# Mutating a nanobody against a winged helix DNA-binding domain-containing protein

The nanobody covered two neighbouring surfaces of its target, a winged helix DNA-binding domain-containing protein: a pair of strands joined by a short loop, and a helical patch beside them.

Target sequence: MYNELDPVLSTPVRLAVVSALIKMKQADFSYLMEITKTTQGNLSHQLKKLNEAEYIEVIKTFKGNYPHTICKLTAKGRKAFEKYVEDIKKYLHL

Starting nanobody: QVQLQESGGGLVQAGGSLRLSCAASGRTFGIDFMGWYRQAPGKERELVATILRDGNARYADSVRGRFTIARDNAKNTVYLQMNSLNPEDTAVYYCNAIDDPYGGVYYTHYWGQGTQVTVSS

Co-folded model of the target and the binder:
């Protein structure tokens, strides 16, 4: 049975961000730019969508003595990604 | 969209104190970080202190223990109390505010005009 894929995760940029955060403790904007190869404006927009869905958490902190902003995957985001993987397996005949 | 107005700079003898103030106006609700940077003649602009909306702060090593940053969120104002000043503290001090929800680098920093602090020996 072909379950509907999570619309929040069904864009290349949002899927890539969440997929990277599965493996990583945290990521900053610069790293996410590097791995998604999208524009700054689009990445900011997509992170907003992930944040509104509560799939990521945005944390204001410091790197050394300087301002720093990082993203982390929430428990809800992790569960959503795991379900997405199971659902897409049917589409891929896995 | 955010304007920053510094005050409190001036001339002071070594060992003295000054208190800088910076009031933010405009669309200030998204500002998470406020802080102070300084630039001495012939040097690059450097961080002095920065403070989060919740009061957590960080200081450059050169000012730790002598300078205190504080923030009044109701007034959108940040303060820098500078004690035990020495001639090496002579610089233009700039107020800074950061409004960037995800840590992007595009048009996320606001700066004041700067206020001169001069410490005579």
């Amino acid at each position: 049975m072909y379950n509907e894929l999570d619309p929040v995760l069904s864009t290349p940029v949002r899927l890539a961000v969440v997929s990277a955060l599965i493996k990583m403790k945290q990521a900053d904007f610069s790293y996410l730019m590097e791995i998604t190869k999208t524009t700054q404006g689009n990445l900011s927009h997509q992170l907003k969508k992930l944040n509104e869905a509560e799939y990521i958490e945005v944390i204001k902190t410091f790197k050394g003595n300087y301002p720093h902003t990082i993203c982390k995957l929430t428990a809800k985001g992790r569960k959503a990604f795991e379900k997405y993987v199971e659902d897409i397996k049917k589409y891929l005949h896995l | 969209q955010v304007q920053l107005q510094e005050s409190g700079g001036g001339l002071v003898q070594a060992g003295g104190s000054l208190r800088l103030s910076c009031a933010a106006s405009g669309r200030t609700f998204g500002i998470d970080f406020m802080g102070w940077y300084r630039q001495a003649p012939g040097k690059e602009r450097e961080l002095v202190a920065t403070i989060l909306r919740d009061g957590n702060a960080r200081y450059a090593d050169s000012v730790r223990g002598r300078f205190t940053i504080a923030r009044d969120n109701a007034k959108n104002t940040v303060y820098l109390q500078m004690n035990s000043l020495n001639p090496e503290d002579t610089a233009v001090y700039y107020c800074n505010a950061i409004d960037d929800p995800y840590g992007g680098v595009y048009y996320t920093h606001y700066w004041g005009q700067g206020t001169q602090v001069t410490v005579s020996s």

Numbering is sequential along each chain, without an antibody scheme. At the start, the binding loops CDR1 and CDR2 lay against target Lys60, Phe62 and Pro67 on the strands, while Tyr102 of CDR3 reached the helices.

All structures were predicted, and every outcome reflects a model's scoring of the interface, with nothing measured. Each round mutated the parent sequence, meaning the best design up to that point. Residues belong to the nanobody unless marked as the target's.

## Round 1: p.Asp32Asn, p.Gly104Val, p.Tyr106Pro

Together, these three mutations reduced predicted binding. In CDR1, neutral Asn32 still touched target Lys60 but lacked the aspartate's salt bridge, which formed from Asp100 instead. In CDR3, Val104 settled against target Phe29 as Tyr102 lost that contact, and Pro106 remained marginal. The variant mostly traded contacts, and no single mutation could be blamed.

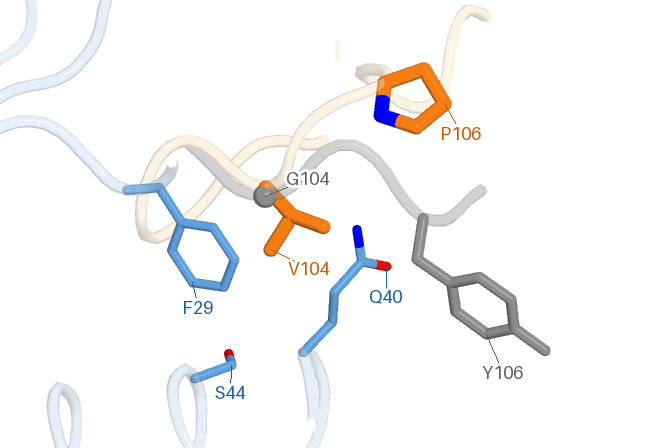
p.Gly104Val and p.Tyr106Pro near target Phe29, Gln40 and Ser44, with old side chains gray, new ones orange and target residues blue. The close-ups each come from a single predicted structure, whose polar contacts are dashed; a bond that most other predictions lack is treated as absent in the text.

## Round 2: p.Tyr102Phe

Phenylalanine at position 102 was inferior by the score. The ring kept its contacts with target Leu47, Lys48, Asn51 and Val58 but left target Phe29, and Pro101 lost its backbone hydrogen bond to target Lys60. The missing hydroxyl may have helped to seat the ring and its loop.

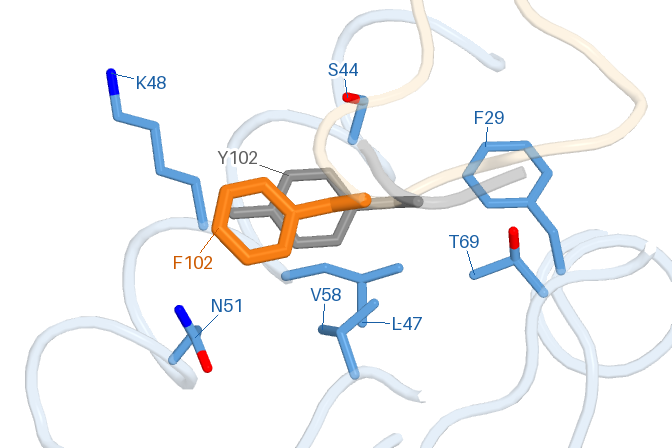
p.Tyr102Phe among target Phe29, Leu47, Lys48, Asn51 and Val58.

## Round 3: p.Phe33Tyr, p.Gly104Glu, p.Val105Pro, p.Tyr107Arg

Predicted binding improved with these four mutations, and the variant became the parent sequence. In CDR1, Tyr33 preserved the ring contacts with target Lys60, Phe62 and Pro67 and added hydrogen bonds to the backbone of target Thr61 and His68. A tyrosine hydroxyl can both donate and accept, which suits exposed backbone groups.

Glu104 and Pro105 each rested against target Phe29 and Gln40, where their predecessors had made little contact. Position 107 had no stable partner before or after. Either loop could have supplied the gain.

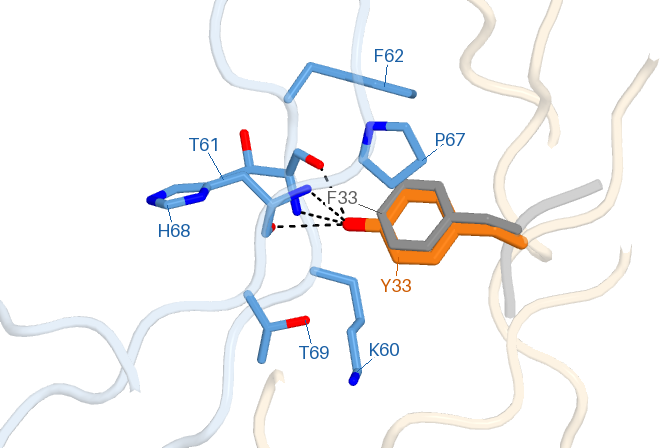
p.Phe33Tyr beside target Lys60, Thr61, Phe62, Pro67 and His68.

## Round 4: p.Thr50Trp, p.Tyr59Thr, p.Tyr106Glu

This trio was superior by the score and was carried forward. In CDR2, Trp50 met target Phe62 and Pro67 as threonine had, though its broad ring plausibly covered these nonpolar residues better. Thr59 only grazed target Asn65, losing a backbone hydrogen bond, while Glu106 gained one to target Gln40 from a previously unengaged position. Their contributions could not be separated.

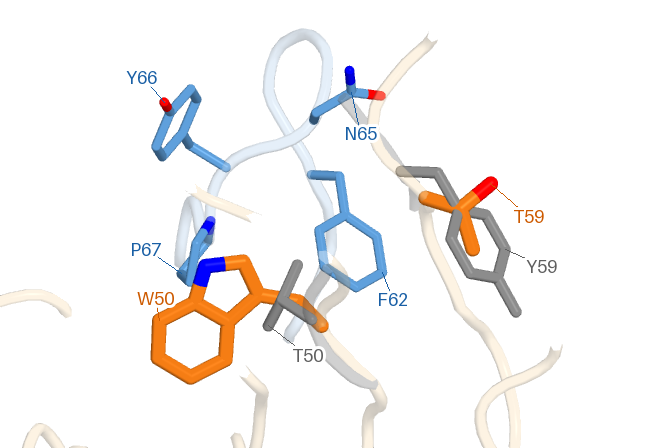
p.Thr50Trp and p.Tyr59Thr near target Phe62, Asn65, Tyr66 and Pro67.

## Round 5: p.Pro101Ile

Isoleucine at CDR3 position 101 reduced predicted binding and was dropped. Like proline, it made a backbone hydrogen bond to target Lys60. The differences lay elsewhere: Asp100 gained a salt bridge to that lysine, and Glu106 lost its bond to target Gln40. The branched side chain may have shifted the loop unfavorably.

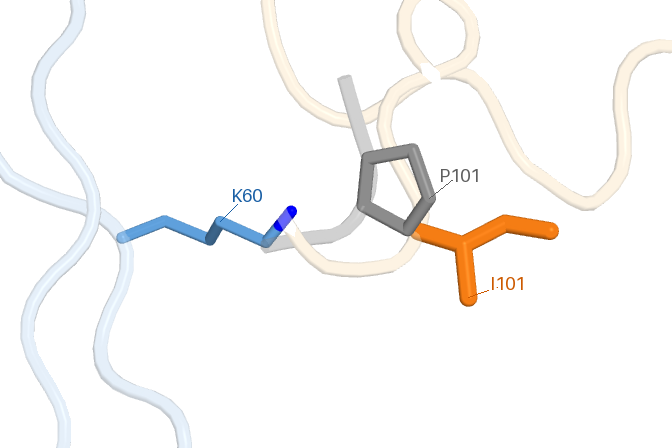
p.Pro101Ile next to target Lys60.

## Round 6: p.Pro101Arg

Arginine at the same position proved superior by the score and entered the parent sequence. The backbone bond to target Lys60 persisted. Asp100 gained a salt bridge to target Lys60 and a hydrogen bond to target Thr69, and framework Arg64 bonded to target Asn65.

Isoleucine had also removed the proline and brought the salt bridge, so neither fact explained the gain alone. Arginine seemingly acted indirectly, allowing extra bonds without sacrificing existing ones.

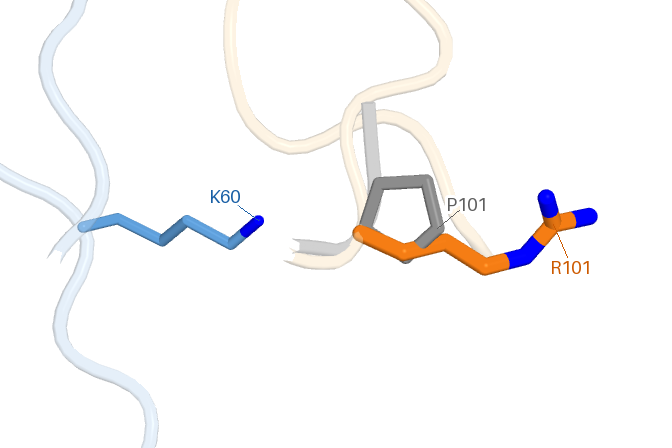
p.Pro101Arg next to target Lys60.

## Round 7: p.Asp100Asn, p.Tyr102Lys, p.Pro105His

These CDR3 mutations greatly reduced predicted binding. The nanobody could not be placed reliably, so only the old contacts offered clues. The variant lacked the charge that had paired with target Lys60, the ring that had lain against target Leu47 and Val58, and the proline beside target Phe29.

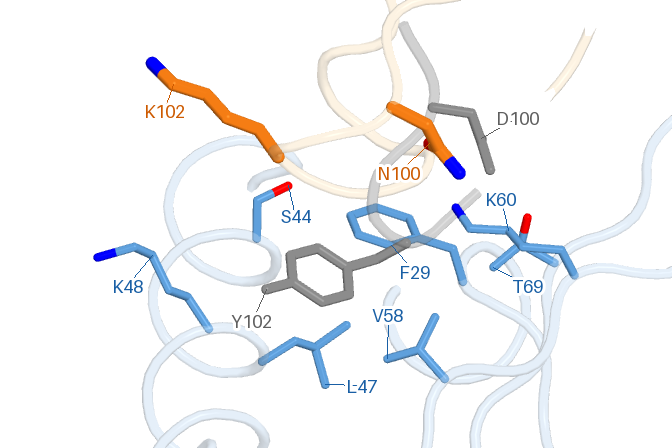
p.Tyr102Lys and p.Asp100Asn overlaid on the parent's pose, near target Leu47, Lys48 and Lys60.

## Round 8: p.Glu104Gly

Restoring glycine at position 104 gave an inferior design by the score. Glutamate had lain against target Phe29 and Gln40 and hydrogen-bonded to target Ser44, whereas glycine merely brushed the phenylalanine. Asp100 also lost both its bonds to target Lys60, suggesting that the glutamate helped hold the wider loop in place.

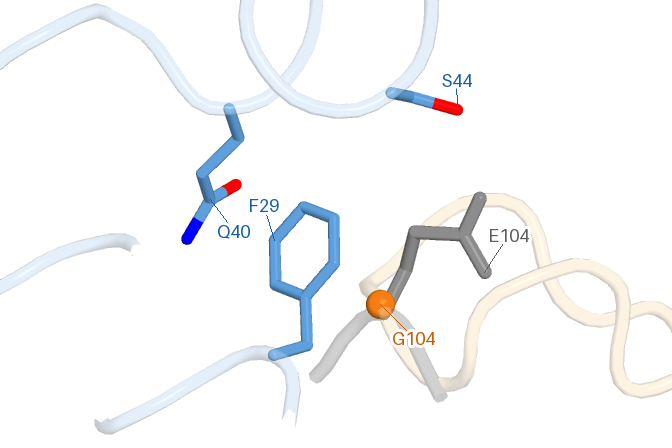
p.Glu104Gly beside target Phe29, Gln40 and Ser44.

## Round 9: p.Tyr33Phe, p.Ile51Thr, p.Leu52Phe

By the score, this combination was far inferior. Without a hydroxyl, Phe33 could not bond to the backbone of target Thr61 and His68, and it also left target Lys60. In CDR2, Phe52 kept leucine's partners and Thr51 lost only a faint contact. Framework Leu47 came away from target Asn65 and Tyr66. The lost hydrogen bonds were a likely cause, although the CDR2 changes may have contributed.

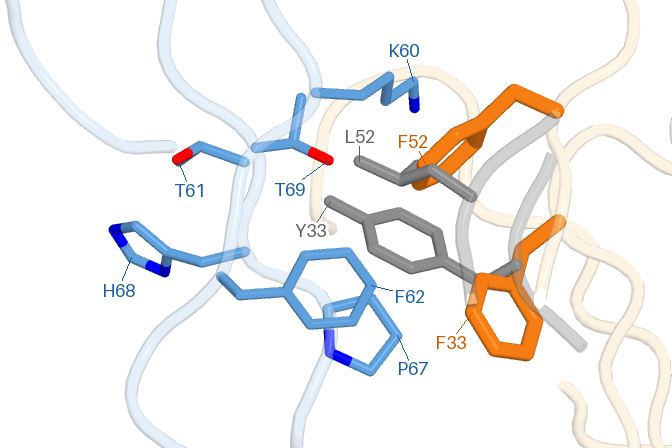
p.Tyr33Phe and p.Leu52Phe near target Lys60, Thr61, Phe62 and His68.

## Round 10: p.Arg58Val, p.Glu104Val, p.Pro105Thr

Predicted binding was sharply reduced by these three mutations. Val58 still reached target Phe62 and Asn65, but nonpolar Val104 lost the bond to target Ser44 and most of glutamate's packing. Thr105 exchanged target Phe29 for a hydrogen bond to target Gln40. Elsewhere, contacts with target Asn65, Tyr66 and Pro67 disappeared, and the losses apparently outweighed the gains.

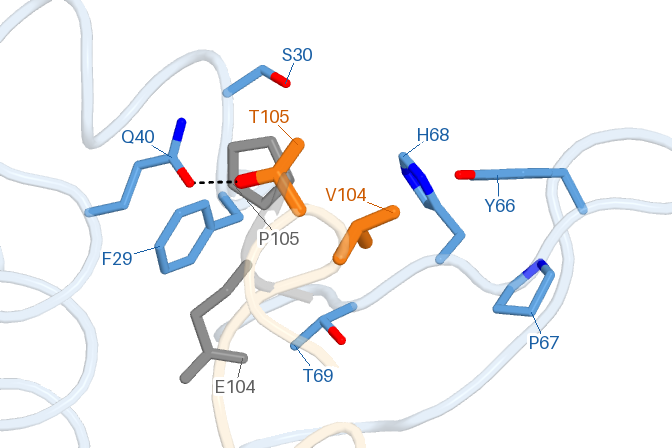
p.Glu104Val and p.Pro105Thr with target Phe29, Ser30 and Gln40.

## Round 11: p.Glu104Asn

With asparagine at position 104, predicted binding was reduced. The shorter, neutral side chain stayed against target Phe29 and Gln40 but made no bond to target Ser44. The Asp100 salt bridge and the Glu106 backbone bond also vanished. Packing alone seemed insufficient here, pointing to glutamate's reach or charge.

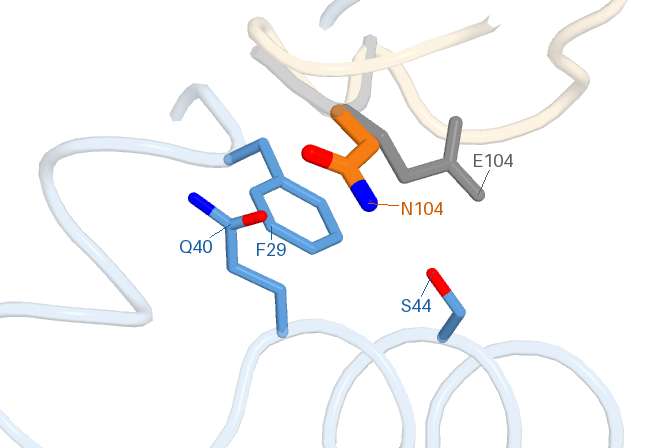
p.Glu104Asn beside target Phe29, Gln40 and Ser44.

## Round 12: p.Asp32Ser, p.Tyr33Phe, p.Asp100Trp, p.Tyr102Asn

The quadruple mutant was far inferior by the score, and its placement was too uncertain to assign contacts. It had given up two acidic groups near target Lys60, the hydroxyl that bonded to the target strands, and the ring against the helices. Any of these could have mattered.

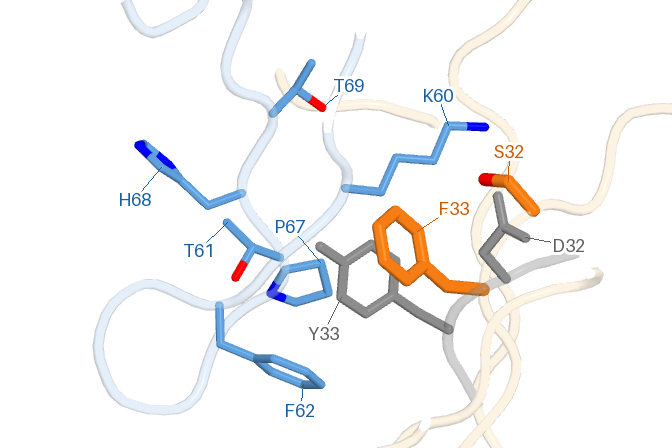
p.Tyr33Phe and p.Asp32Ser with target Lys60, Thr61 and His68.

## Round 13: p.Tyr33His, p.Asp100Gln, p.Tyr102Leu

A large reduction in predicted binding followed these mutations, and no dependable complex emerged. Chemistry suggested possible reasons: histidine falls short of tyrosine's reach toward the target backbone, glutamine cannot form a salt bridge with target Lys60, and leucine offers the helices no flat aromatic face.

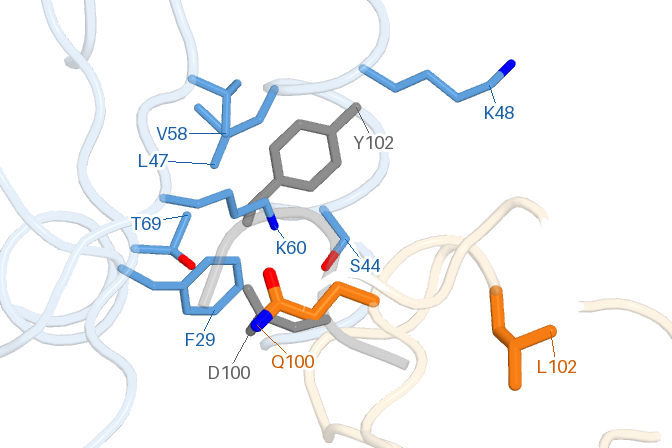
p.Tyr102Leu and p.Asp100Gln overlaid on the parent's pose, near target Leu47, Val58 and Lys60.

## Round 14: p.Asp100Trp, p.Gly103Tyr, p.Pro105Lys

This bulkier CDR3 was markedly inferior by the score. Trp100 leaned on target Lys60 but made none of aspartate's polar bonds. Tyr103 reached target Phe29 and Ser44, where glycine had contributed little, while Tyr102 and Lys105 both lost the phenylalanine. The new ring may have displaced its neighbours, and added packing apparently could not replace the polar network.

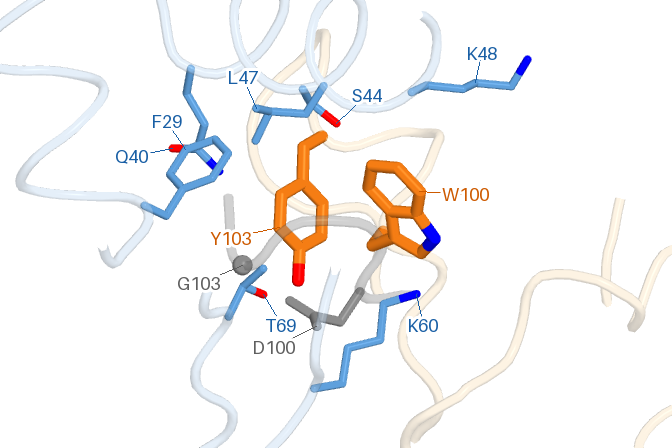
p.Asp100Trp and p.Gly103Tyr among target Phe29, Ser44, Lys60 and Thr69.

## Round 15: p.Tyr102Ser

Serine at position 102 was enough to reduce predicted binding greatly. Tyrosine had spanned target Phe29, Ser44, Leu47, Lys48 and Val58, whereas serine only skimmed the first two. Nearby Arg101 and Glu104 lost contacts too. Phenylalanine's milder penalty in an earlier parent suggested that the ring supplied much of this position's value.

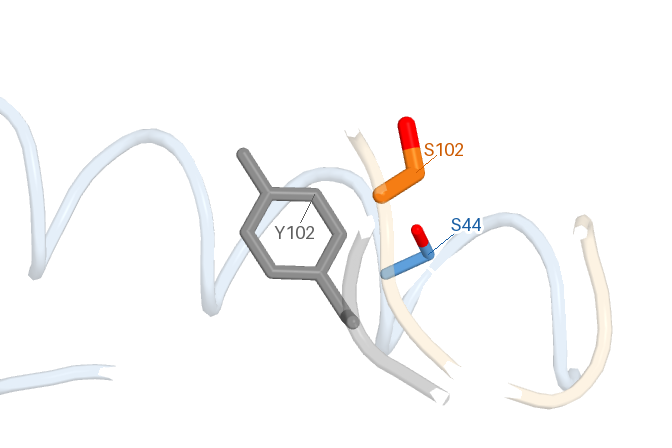
p.Tyr102Ser near target Ser44, with the parent overlaid on the variant's pose.

## Round 16: p.Trp50Ile, p.Ile98Asp, p.Gly103Thr, p.Pro105His

These four mutations left the design far inferior by the score. Ile50 retained target Phe62 and Pro67, but Asp98 in CDR3 hardly reached that proline, against which isoleucine had rested. Neither Thr103 nor His105 held a stable contact. A smaller side chain and a new charge beside a nonpolar patch were plausible costs, though neither was tested alone.

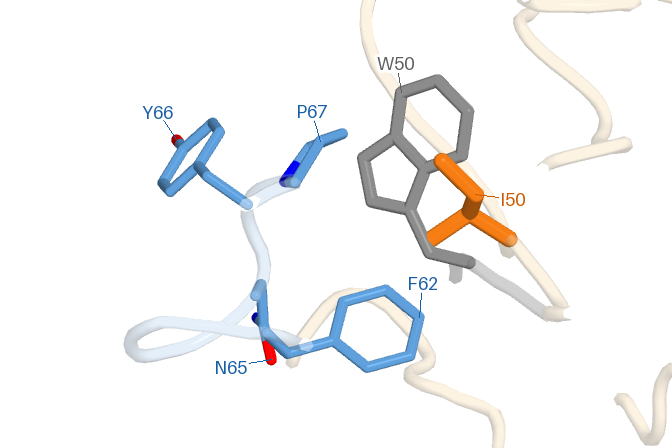
p.Trp50Ile beside target Phe62, Asn65, Tyr66 and Pro67.

## Round 17: p.Arg58His

Histidine at CDR2 position 58 strongly reduced predicted binding. It kept arginine's contact with target Phe62 but lost target Asn65. Framework Leu47 and Arg64 also parted from target Tyr66 and Asn65, respectively. Both framework contacts had likewise disappeared in the Val58 variant, so the long arginine may have helped seat the target loop against the framework.

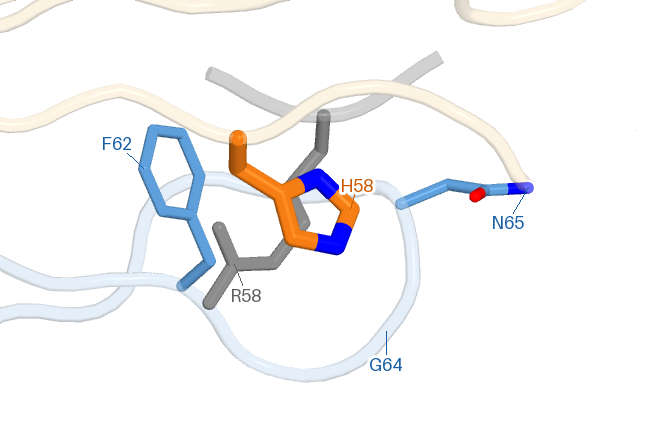
p.Arg58His near target Phe62, Gly64 and Asn65.

## Round 18: p.Arg58Gln, p.Glu104Arg, p.Arg107Asp

Altering these three charges produced a far inferior variant by the score, with no trustworthy placement. It removed the arginine beside target Asn65 and reversed the charge that had faced target Ser44. Arg107 had only grazed target Pro67, making its replacement a less obvious suspect.

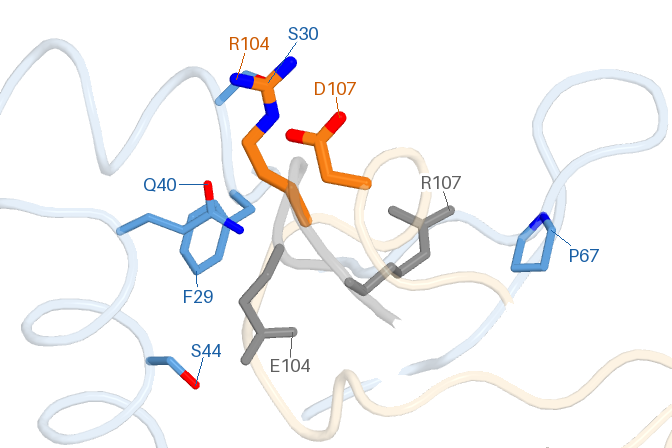
p.Glu104Arg and p.Arg107Asp with target Phe29, Gln40, Ser44 and Pro67.

## The resulting nanobody

The round 6 design was the best overall, far superior to the start by the score and with a confidently predicted interface. It carried p.Phe33Tyr, p.Thr50Trp, p.Tyr59Thr, p.Pro101Arg, p.Gly104Glu, p.Val105Pro, p.Tyr106Glu and p.Tyr107Arg.

Final sequence: QVQLQESGGGLVQAGGSLRLSCAASGRTFGIDYMGWYRQAPGKERELVAWILRDGNARTADSVRGRFTIARDNAKNTVYLQMNSLNPEDTAVYYCNAIDDRYGEPERTHYWGQGTQVTVSS

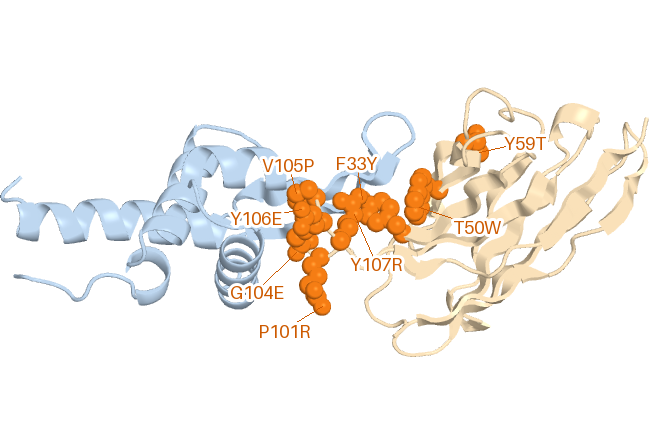
The whole final complex, with the target pale blue, the nanobody pale orange and mutated side chains as orange spheres.

## What the predictions favored

Along the strands, the predictions favored Tyr33 bonding to the target backbone, acidic Asp100 beside target Lys60, and nonpolar Trp50, Leu52 and Ile98 around target Phe62 and Pro67. These preferences came from combined mutations and were therefore less certain.

Single mutations gave firmer guidance: tyrosine at 102 against the helices, glutamate at 104 within reach of target Ser44, arginine at 58 along the target loop, and arginine over proline or isoleucine at 101. The changes to avoid were shrinking Tyr102, replacing Arg58 or Glu104, and probably removing the Tyr33 hydroxyl or the Asp100 charge, even when new contacts appeared elsewhere.